# Supplementary note: single and combined changes in a nanobody against a Peptidase A2 domain

## Target and starting design

The target is a Peptidase A2 domain-containing protein from a Chloroflexota bacterium; A2 peptidases are aspartic proteases. The structures and the binding outcomes described here are all computed predictions, and none has been measured. The binder is a nanobody, and both chains are numbered sequentially from their first residue.

Target sequence: MSSVEFGNGNRHELARLGPTIDAVVTPHHGNQTALRRFPALIDTGASETCIDAELAISLDLPAVDRQLISTPLGQDYILRYLARIELPDLNVGKVGSVPGVHLSEGGQYHRLLIGRDLLQDMVLAYDGPVGIGSLTIRL

Starting binder sequence: QVQLQESGGGLVQAGGSLRLSCAASGSISSDTVLGWYRQAPGKQRELVAVIVDEHTYYADSVKGRFTISRDNAKNTVYLQMDSLRPEDTAVYYCNAVGSNLPIKDYWGQGTQVTVSS

The two are predicted to dock like this:
Amino acid sequence: MSSVEFGNGNRHELARLGPTIDAVVTPHHGNQTALRRFPALIDTGASETCIDAELAISLDLPAVDRQLISTPLGQDYILRYLARIELPDLNVGKVGSVPGVHLSEGGQYHRLLIGRDLLQDMVLAYDGPVGIGSLTIRL
Amino acid sequence: QVQLQESGGGLVQAGGSLRLSCAASGSISSDTVLGWYRQAPGKQRELVAVIVDEHTYYADSVKGRFTISRDNAKNTVYLQMDSLRPEDTAVYYCNAVGSNLPIKDYWGQGTQVTVSS
């Protein structure tokens, strides 16, 4: 069974930052020159895994659709990008169309949100008093 | 394990049409990313078209001329190529990528398309 730990025993820092793991994003097309790890937030509130729109643009990911979303200010459109997103410490991932959301533009640290589409095959343990947790594959 | 077999390539005059087929030897789900790539002599392999669920993507060089589609009952993905140009000459490869864990890439052997001027 693959497992990854997050947090460093600092309960305050885990509460502030949230459960964070590494992700790798590669273009689905073309040749890749280098693979970088990006901080990904484990987000049980997200129905699907999302990518930072600025990151998607910087990686030249194909924009494959527009998605109508509701915001407090009304309706707007975001783009969906074709991406290969991998969680290397778990040896799992997703390939497909993912929403591009404005994370870095909003000042957020994370470049990906890991949603329930990936989490549904995993066990999430969050030990708030200790400041540590784990994500374990259970297929 | 998925094996992919392309067919439908050949020689065609500029302005003509061809339809490429790619048959899979195993079940492919609707969330499998299916695509066509091409490689001309001396060039890198490039993406031509992708289909996943109801979404499609086309390289700018083929948009409006090529159409990707799938027939889940026949386990086959198609590339309809219209208004062919000499610069479309290449080996065309079928690609399937499952969203299952772990991610697996599957490639066909390729089929030659030659467009004469």

In the modelled complex, the binder's third loop (CDR3) does much of the work. Binder Val97 packs against target Val95, Leu101 against Val92 and Gly93, and Ile103 against Arg84, Glu86, Gly93, Lys94 and Val95, while Asp105 forms a salt bridge with Arg84. From CDR1, Val33 rests on target His28 and Val95. From CDR2, Val50 meets Leu82, His55 hydrogen-bonds to Asp65, and Tyr57 covers Pro62. Framework residues Tyr37, Gln44 and Leu47 add contacts with His28, His29 and Asn31. Each design below is compared with the best one so far, called the baseline.

## Aspartic acid 105 to glutamic acid

This change lies at the end of CDR3, where binder Asp105 forms a salt bridge with target Arg84. Scored against the target, the variant shows a predicted gain in affinity, and it becomes the baseline. Glu105 keeps the salt bridge. Nearby, Leu47 now packs on His28 and His55 on Val64, while Ile103 loses Arg84. The likely reason is that glutamic acid preserves the negative charge on a slightly longer side chain.

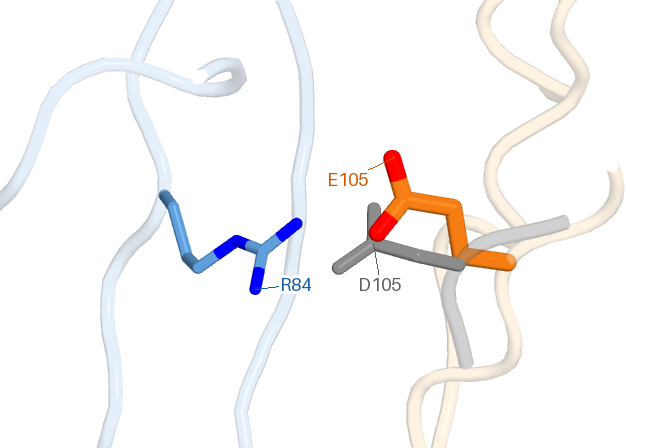
Close-up of aspartic acid 105 to glutamic acid with target Arg84; the old side chain is gray, the new one orange and the target blue. The close-ups each come from a single predicted structure, whose polar contacts are dashed; the discussion ignores those that don't recur across predictions.

## Glutamic acid 105 to glycine

The same position changes again, this time removing the side chain that pairs with target Arg84. This design behaves, in prediction, as a severely compromised binder, and the baseline stands. The model settles on no reliable placement, so no new contacts can be read. Glycine cannot supply the negative charge that faced Arg84, which probably contributes to the loss.

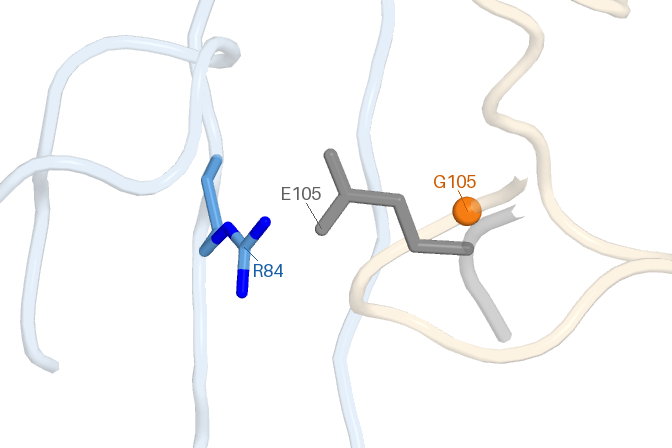
Close-up of glutamic acid 105 to glycine, with target Arg84 drawn.

## Threonine 56 to tryptophan, leucine 101 to alanine, isoleucine 103 to valine

Three changes come together. In the baseline, Thr56 in CDR2 only grazes target Val64; in CDR3, Leu101 packs on Val92 and Gly93, and Ile103 on Gly93, Lys94 and Val95. Predicted affinity for the target worsens, and the baseline is kept. The binding pose is too uncertain to interpret. Two of the changes trim hydrophobic side chains and one adds a bulky aromatic, but nothing here separates their effects.

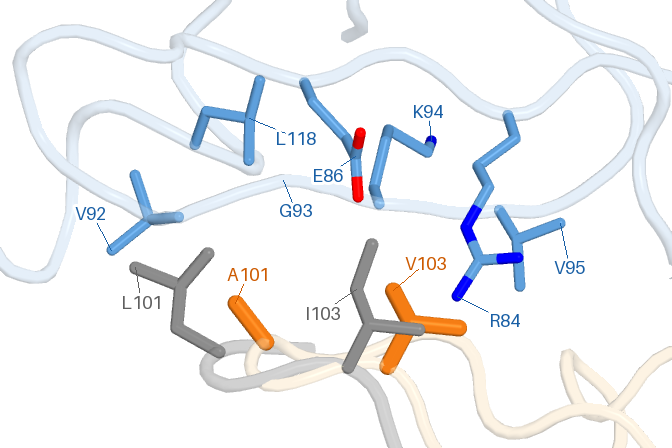
Close-up of isoleucine 103 to valine and leucine 101 to alanine, with target Arg84, Glu86, Val92, Gly93, Lys94, Val95 and Leu118 drawn.

## Valine 97 to isoleucine

Binder Val97, in CDR3, packs on target Val95. Following the change to isoleucine, this binder is expected to bind the target more tightly, and it becomes the new baseline. Ile97 holds Val95 and also reaches His28 and His29. The backbone of Ser99 gains a hydrogen bond with the backbone of Val95, while Leu47 lets go of His28. The extra carbon plausibly adds hydrophobic contact.

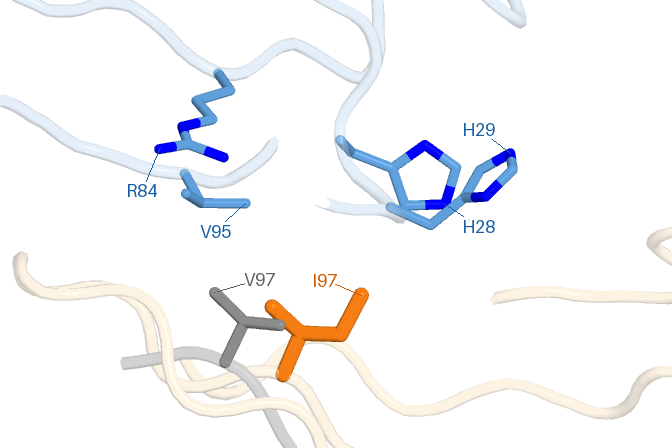
Close-up of valine 97 to isoleucine, with target His28, His29, Arg84 and Val95 drawn.

## Aspartic acid 31 to valine

Asp31, in CDR1, makes only slight contact with target Val95. Computationally, the binder carrying valine here binds unfavorably compared with the baseline, which remains in place. Val31 has no lasting contact. Leu47 gains Pro62 and Val52 gains Gly96 and Ser97, but His55 no longer packs on Val64 and Asp65, and the backbone bond between Ser99 and Val95 disappears. These losses may outweigh the gains, though the contacts do not show how residue 31 causes them.

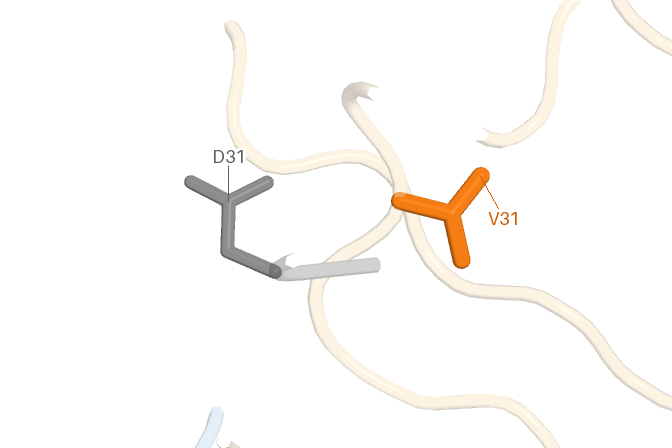
Close-up of aspartic acid 31 to valine, with the old binder laid onto the new pose; no target residue is close enough to be drawn.

## Valine 50 to leucine

Val50, at the start of CDR2, packs on target Leu82. Predicted binding strength for the leucine variant seems far lower than for the baseline, which is retained. No dependable pose emerges, so the fate of the Leu82 contact is unknown. Both side chains are hydrophobic, so size is the more likely problem: leucine may be too large for this spot.

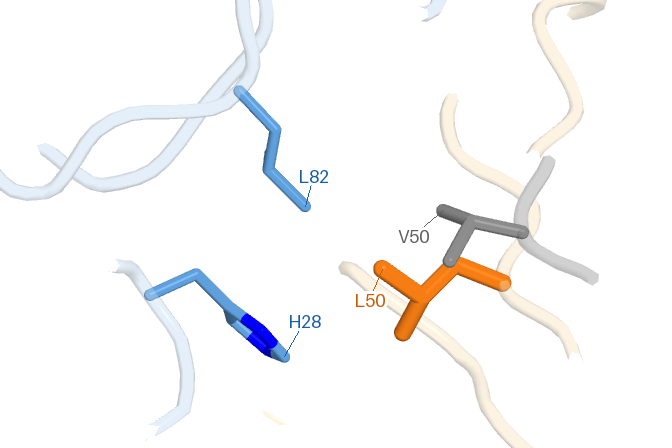
Close-up of valine 50 to leucine, with target His28 and Leu82 drawn.

## Glutamic acid 105 to serine

In the current baseline's pose, Glu105 merely brushes target His29, and its earlier salt bridge with Arg84 is no longer a steady feature. Scored against the target, the serine variant shows a predicted loss in affinity, so the baseline is unchanged. Ser105 makes no lasting contact, although Val33 gains Leu82. Serine, like glycine, lacks the negative charge, which may still matter near Arg84 even without a steady salt bridge.

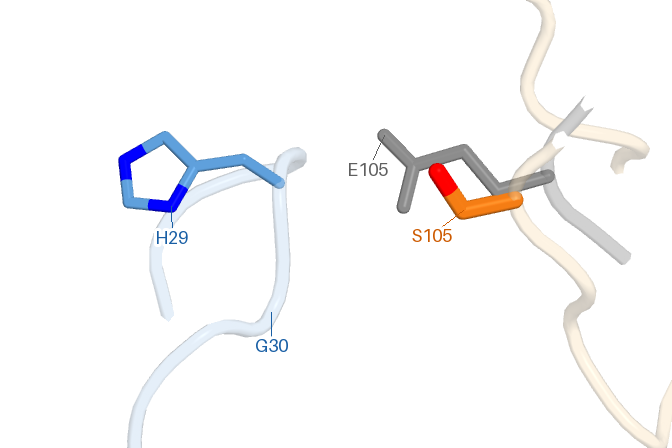
Close-up of glutamic acid 105 to serine, with target His29 and Gly30 drawn.

## Proline 102 to phenylalanine

Pro102 sits in CDR3 between two residues that pack on the target, yet has no steady contact of its own. With phenylalanine here, the design behaves, in prediction, as an improved binder and is carried forward as the baseline. Phe102 packs on target Val92 and Leu139. The backbone of Leu101 gains a hydrogen bond with that of Gly93, while the one between Ser99 and Val95 is lost. A large hydrophobic ring probably suits these two hydrophobic neighbors.

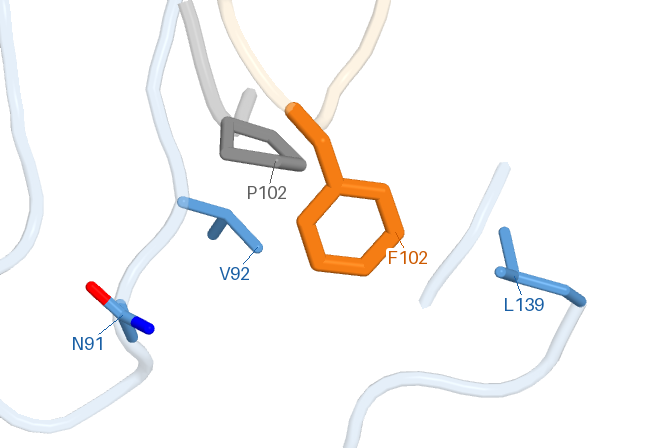
Close-up of proline 102 to phenylalanine, with the old binder laid onto the new pose and target Asn91, Val92 and Leu139 drawn.

## Leucine 101 to aspartic acid

Leu101 now packs on target Val92, Asp121 and Ile137, and its backbone bonds with that of Gly93. For the aspartic acid variant, predicted affinity worsens greatly, and the baseline stays. Asp101 has no steady contact. Ser99 gains a hydrogen bond to the backbone of Val95, Phe102 trades Leu139 for Asn91, Ile103 gains Glu86, and Ile97 loses His29. A negative charge is a poor match for hydrophobic Val92 and Ile137, and for the acidic Asp121.

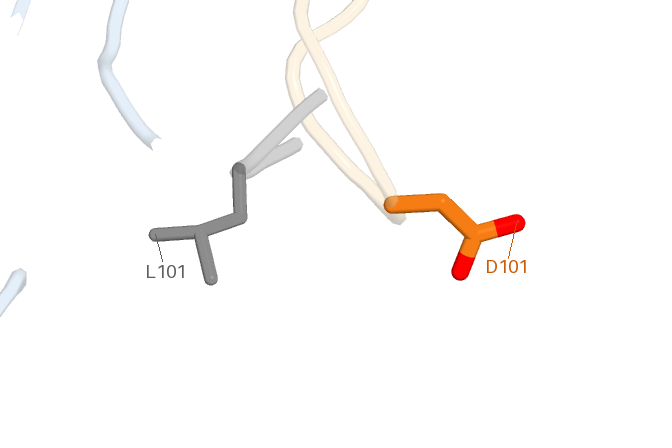
Close-up of leucine 101 to aspartic acid, with the old binder laid onto the new pose; no target residue is close enough to be drawn.

## Histidine 55 to serine

His55, in CDR2, packs on target Val64, Asp65 and Arg80 and hydrogen-bonds to Asp65. Following the change to serine, this binder is predicted to bind the target more tightly, and it becomes the baseline. Ser55 gives up Arg80 but keeps its other contacts, including the hydrogen bond. The side chain of Ser99 gains a bond to the backbone of Val95, and Ile97 loses His29. A small polar residue seems sufficient here, although the contacts do not fully explain the gain.

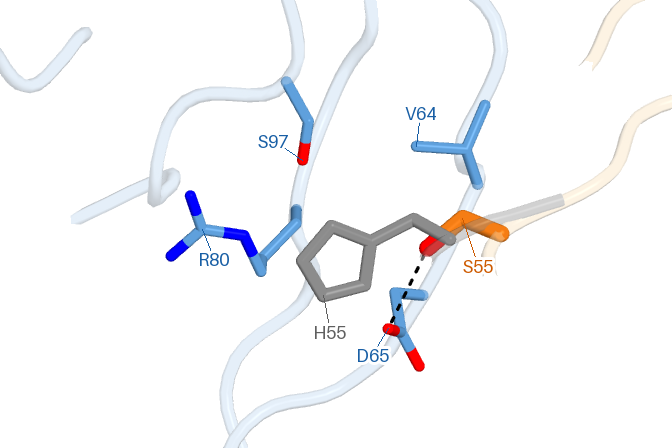
Close-up of histidine 55 to serine, with target Val64, Asp65, Arg80 and Ser97 drawn.

## Isoleucine 103 to leucine

Ile103, in CDR3, packs on target Arg84, Gly93, Lys94 and Val95. Computationally, the leucine variant binds much less favorably than the baseline, which is kept. Leu103 holds most of these neighbors but exchanges Arg84 for Glu86, and Ser99 loses its bond to the backbone of Val95. The two side chains match in size and hydrophobicity, so their different shape may be what matters.

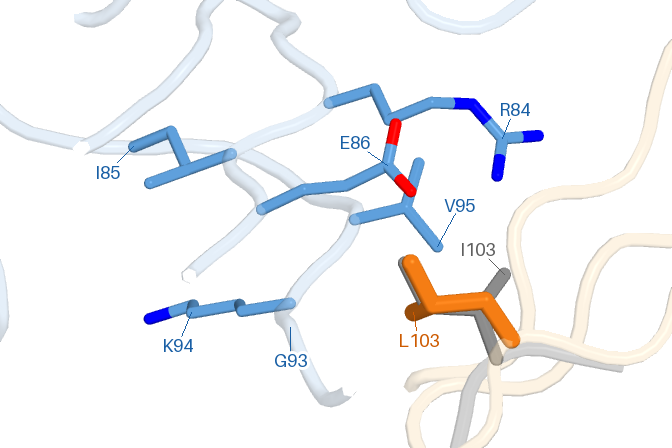
Close-up of isoleucine 103 to leucine, with target Arg84, Ile85, Glu86, Gly93, Lys94 and Val95 drawn.

## Valine 50 to histidine, isoleucine 97 to methionine, leucine 101 to threonine

Three hydrophobic contact residues change at once. Val50 packs on target Leu82; Ile97 on His28 and Val95; Leu101 on Val92, Asp121 and Ile137, with its backbone bond to Gly93. Predicted binding strength for this variant seems far lower than for the baseline, which remains. The model offers no trustworthy pose. Two of the changes put polar side chains where hydrophobic ones packed, a plausible cause, but the three effects cannot be separated.

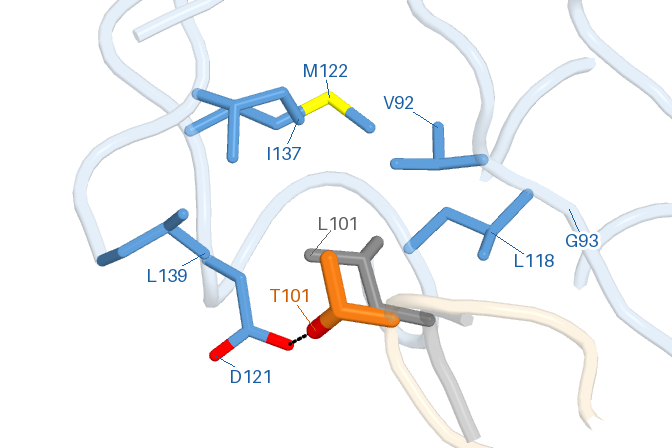
Close-up of leucine 101 to threonine, with target Val92, Gly93, Leu118, Asp121, Met122, Ile137 and Leu139 drawn.

## Valine 33 to phenylalanine, serine 55 to glutamine, tyrosine 57 to phenylalanine

In the baseline, Val33 packs on target Leu82 and Val95, Ser55 packs on Val64 and Asp65 and hydrogen-bonds to Asp65, and Tyr57 packs on Pro62 and Val64. Scored against the target, the triple variant shows a large predicted loss in affinity, and the baseline holds. Phe33 adds His28, Gln55 bonds to Asp65 and Ser97 but leaves Val64, and Phe57 keeps both neighbors. Leu101 gains Leu139, while Ser99 loses its bond to Val95. The contacts are largely preserved, so they do not explain the size of the loss.

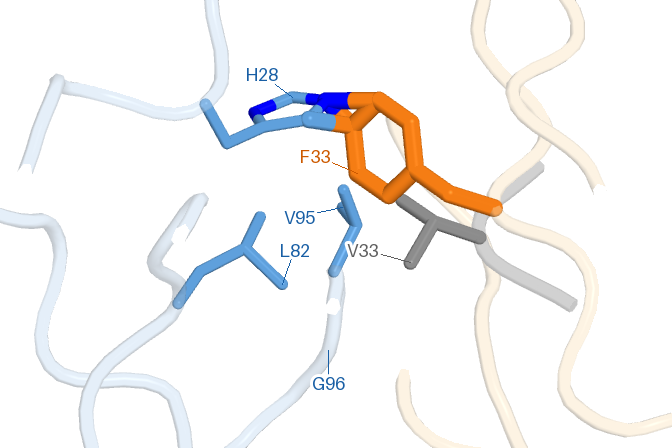
Close-up of valine 33 to phenylalanine, with target His28, Leu82, Val95 and Gly96 drawn.

## Valine 33 to threonine

Here Val33, which packs on target Leu82 and Val95, changes alone. The variant behaves, in prediction, as a badly compromised binder, and the baseline is unchanged. Thr33 only skims His28, Leu82, Val95 and Gly96, and Ser99 again loses its bond to the backbone of Val95. Threonine is close to valine in size, so its added polarity beside hydrophobic neighbors is the likelier fault.

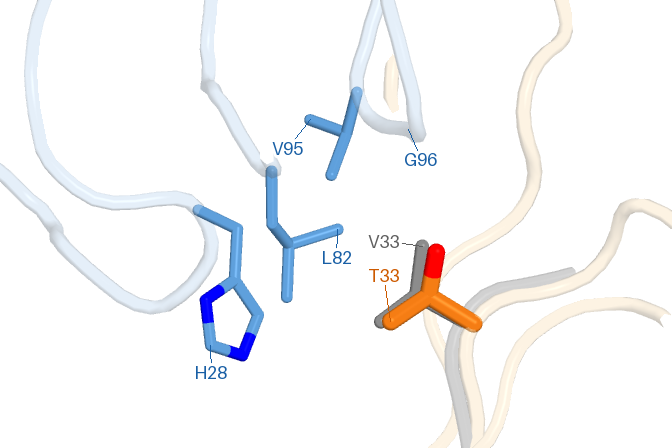
Close-up of valine 33 to threonine, with target His28, Leu82, Val95 and Gly96 drawn.

## Aspartic acid 53 to glutamic acid, tyrosine 57 to leucine, glycine 98 to isoleucine

Of these three binder residues, only Tyr57 has steady contacts, with target Pro62 and Val64. Predicted affinity for the target improves, and the triple variant becomes the baseline. Leu57 keeps Pro62 but not Val64, while Glu53 and Ile98 touch nothing steadily. Ser55 no longer packs on Asp65, nor Ile103 on Lys94. The contacts do not account for the gain, and no single change can be credited.

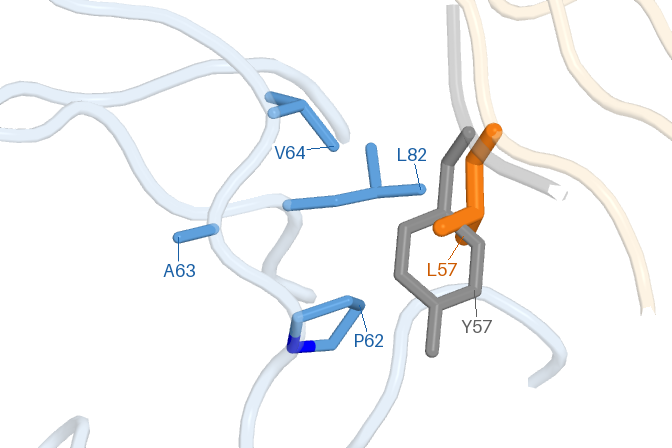
Close-up of tyrosine 57 to leucine, with target Pro62, Ala63, Val64 and Leu82 drawn.

## Isoleucine 103 to alanine

Ile103 packs on target Arg84, Glu86, Gly93 and Val95. Following its change to alanine, this binder is predicted to bind the target far less tightly, so the baseline stays. Ala103 retains only Val95. Ser55 regains packing on Asp65, and Ser99 loses Lys94. The short side chain probably leaves much of the hydrophobic contact unfilled.

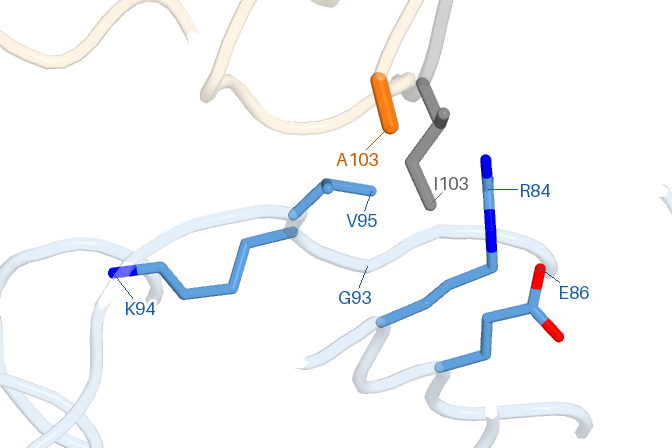
Close-up of isoleucine 103 to alanine, with target Arg84, Glu86, Gly93, Lys94 and Val95 drawn.

## Serine 55 to tyrosine

Ser55 packs on target Val64, and its side chain hydrogen-bonds to the Val64 backbone and to Asp65. Computationally, the tyrosine variant binds unfavorably compared with the baseline, which is retained. Tyr55 packs on Val64, Asp65 and Ser97 and still bonds to Asp65, but the bond to the Val64 backbone is gone. That loss may cost more than the added bulk returns.

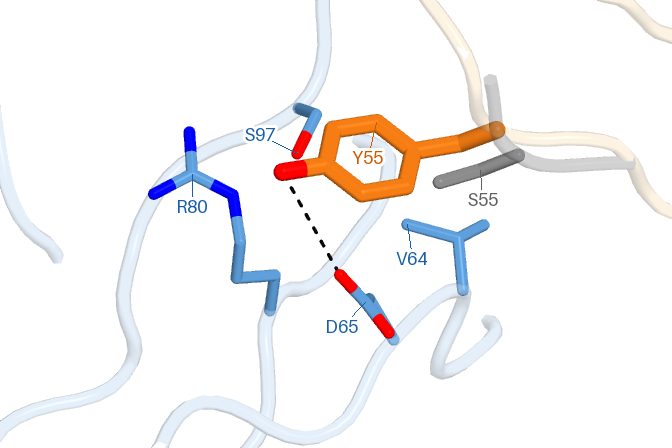
Close-up of serine 55 to tyrosine, with target Val64, Asp65, Arg80 and Ser97 drawn.

## Serine 55 to asparagine, isoleucine 97 to threonine, isoleucine 103 to aspartic acid

Ser55 has the contacts just described; Ile97 packs on target His28 and Val95, and Ile103 on Arg84, Glu86, Gly93 and Val95. Predicted binding strength for this variant seems far lower than for the baseline, which stands. Asn55 keeps Asp65 but loses its bond to the Val64 backbone, Thr97 keeps both neighbors, and Asp103 swaps its packing for a salt bridge with Arg84. Elsewhere, Tyr37 loses its bond to His28. The lost packing at 103 is a plausible contributor, though the changes are not separated.

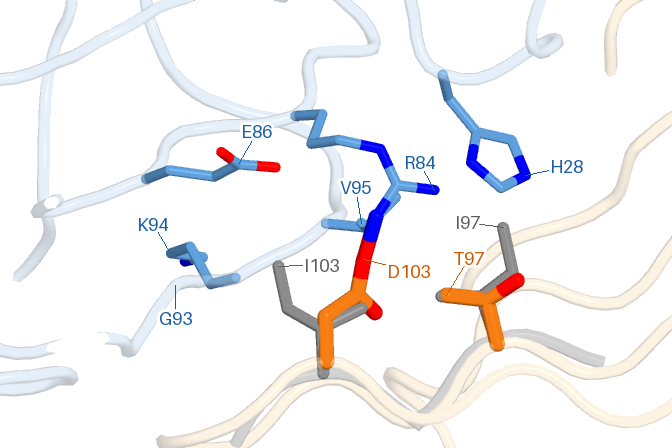
Close-up of isoleucine 103 to aspartic acid and isoleucine 97 to threonine, with target His28, Arg84, Glu86, Gly93, Lys94 and Val95 drawn.

## The best design overall

The strongest prediction belongs to the design that combined glutamic acid 53, leucine 57 and isoleucine 98 with the earlier glutamic acid 105, isoleucine 97, phenylalanine 102 and serine 55. It is predicted to bind far better than the starting design, with a confidently modelled interface.

Final binder sequence: QVQLQESGGGLVQAGGSLRLSCAASGSISSDTVLGWYRQAPGKQRELVAVIVEESTLYADSVKGRFTISRDNAKNTVYLQMDSLRPEDTAVYYCNAIISNLFIKEYWGQGTQVTVSS

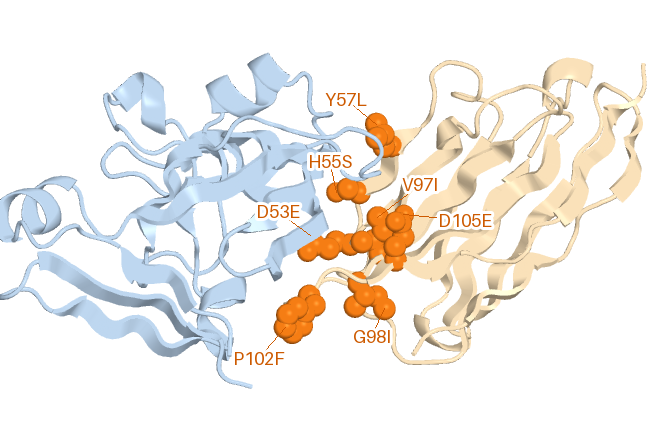
The whole final complex, with the target in pale blue, the binder in pale orange, and the side chains that differ from the start as orange spheres.

## What this target wants from a binder

The predictions favor a hydrophobic CDR3 set against the target strand from Val92 to Val95. Position 103 is the most clearly tested: isoleucine is preferred, and both leucine and alanine alone are costly. Position 101 favors leucine over aspartic acid, with alanine and threonine tested only in losing combinations. Isoleucine at 97 improves on valine, and phenylalanine at 102, near Val92 and Leu139, improves on proline.

Around target Leu82, valine is favored at both 33 and 50. Threonine at 33 and leucine at 50 each cost much predicted affinity, so neither added polarity nor extra bulk looks safe there. At 55, facing Val64 and Asp65, a small hydrogen-bonding serine is favored over histidine and tyrosine.

At 105, near Arg84, a negative charge is favored: glutamic acid leads aspartic acid, and glycine and serine both fall behind. A salt bridge there is not a steady feature of every pose, so its exact role stays uncertain. Leucine at 57 still covers Pro62, but its benefit cannot be separated from those of glutamic acid 53 and isoleucine 98.

The main things to avoid are charge at 101, trimming or reshaping 103, and polarity at 33. Retaining contacts is no guarantee either, since some variants keep most of theirs and are still predicted to bind much more weakly.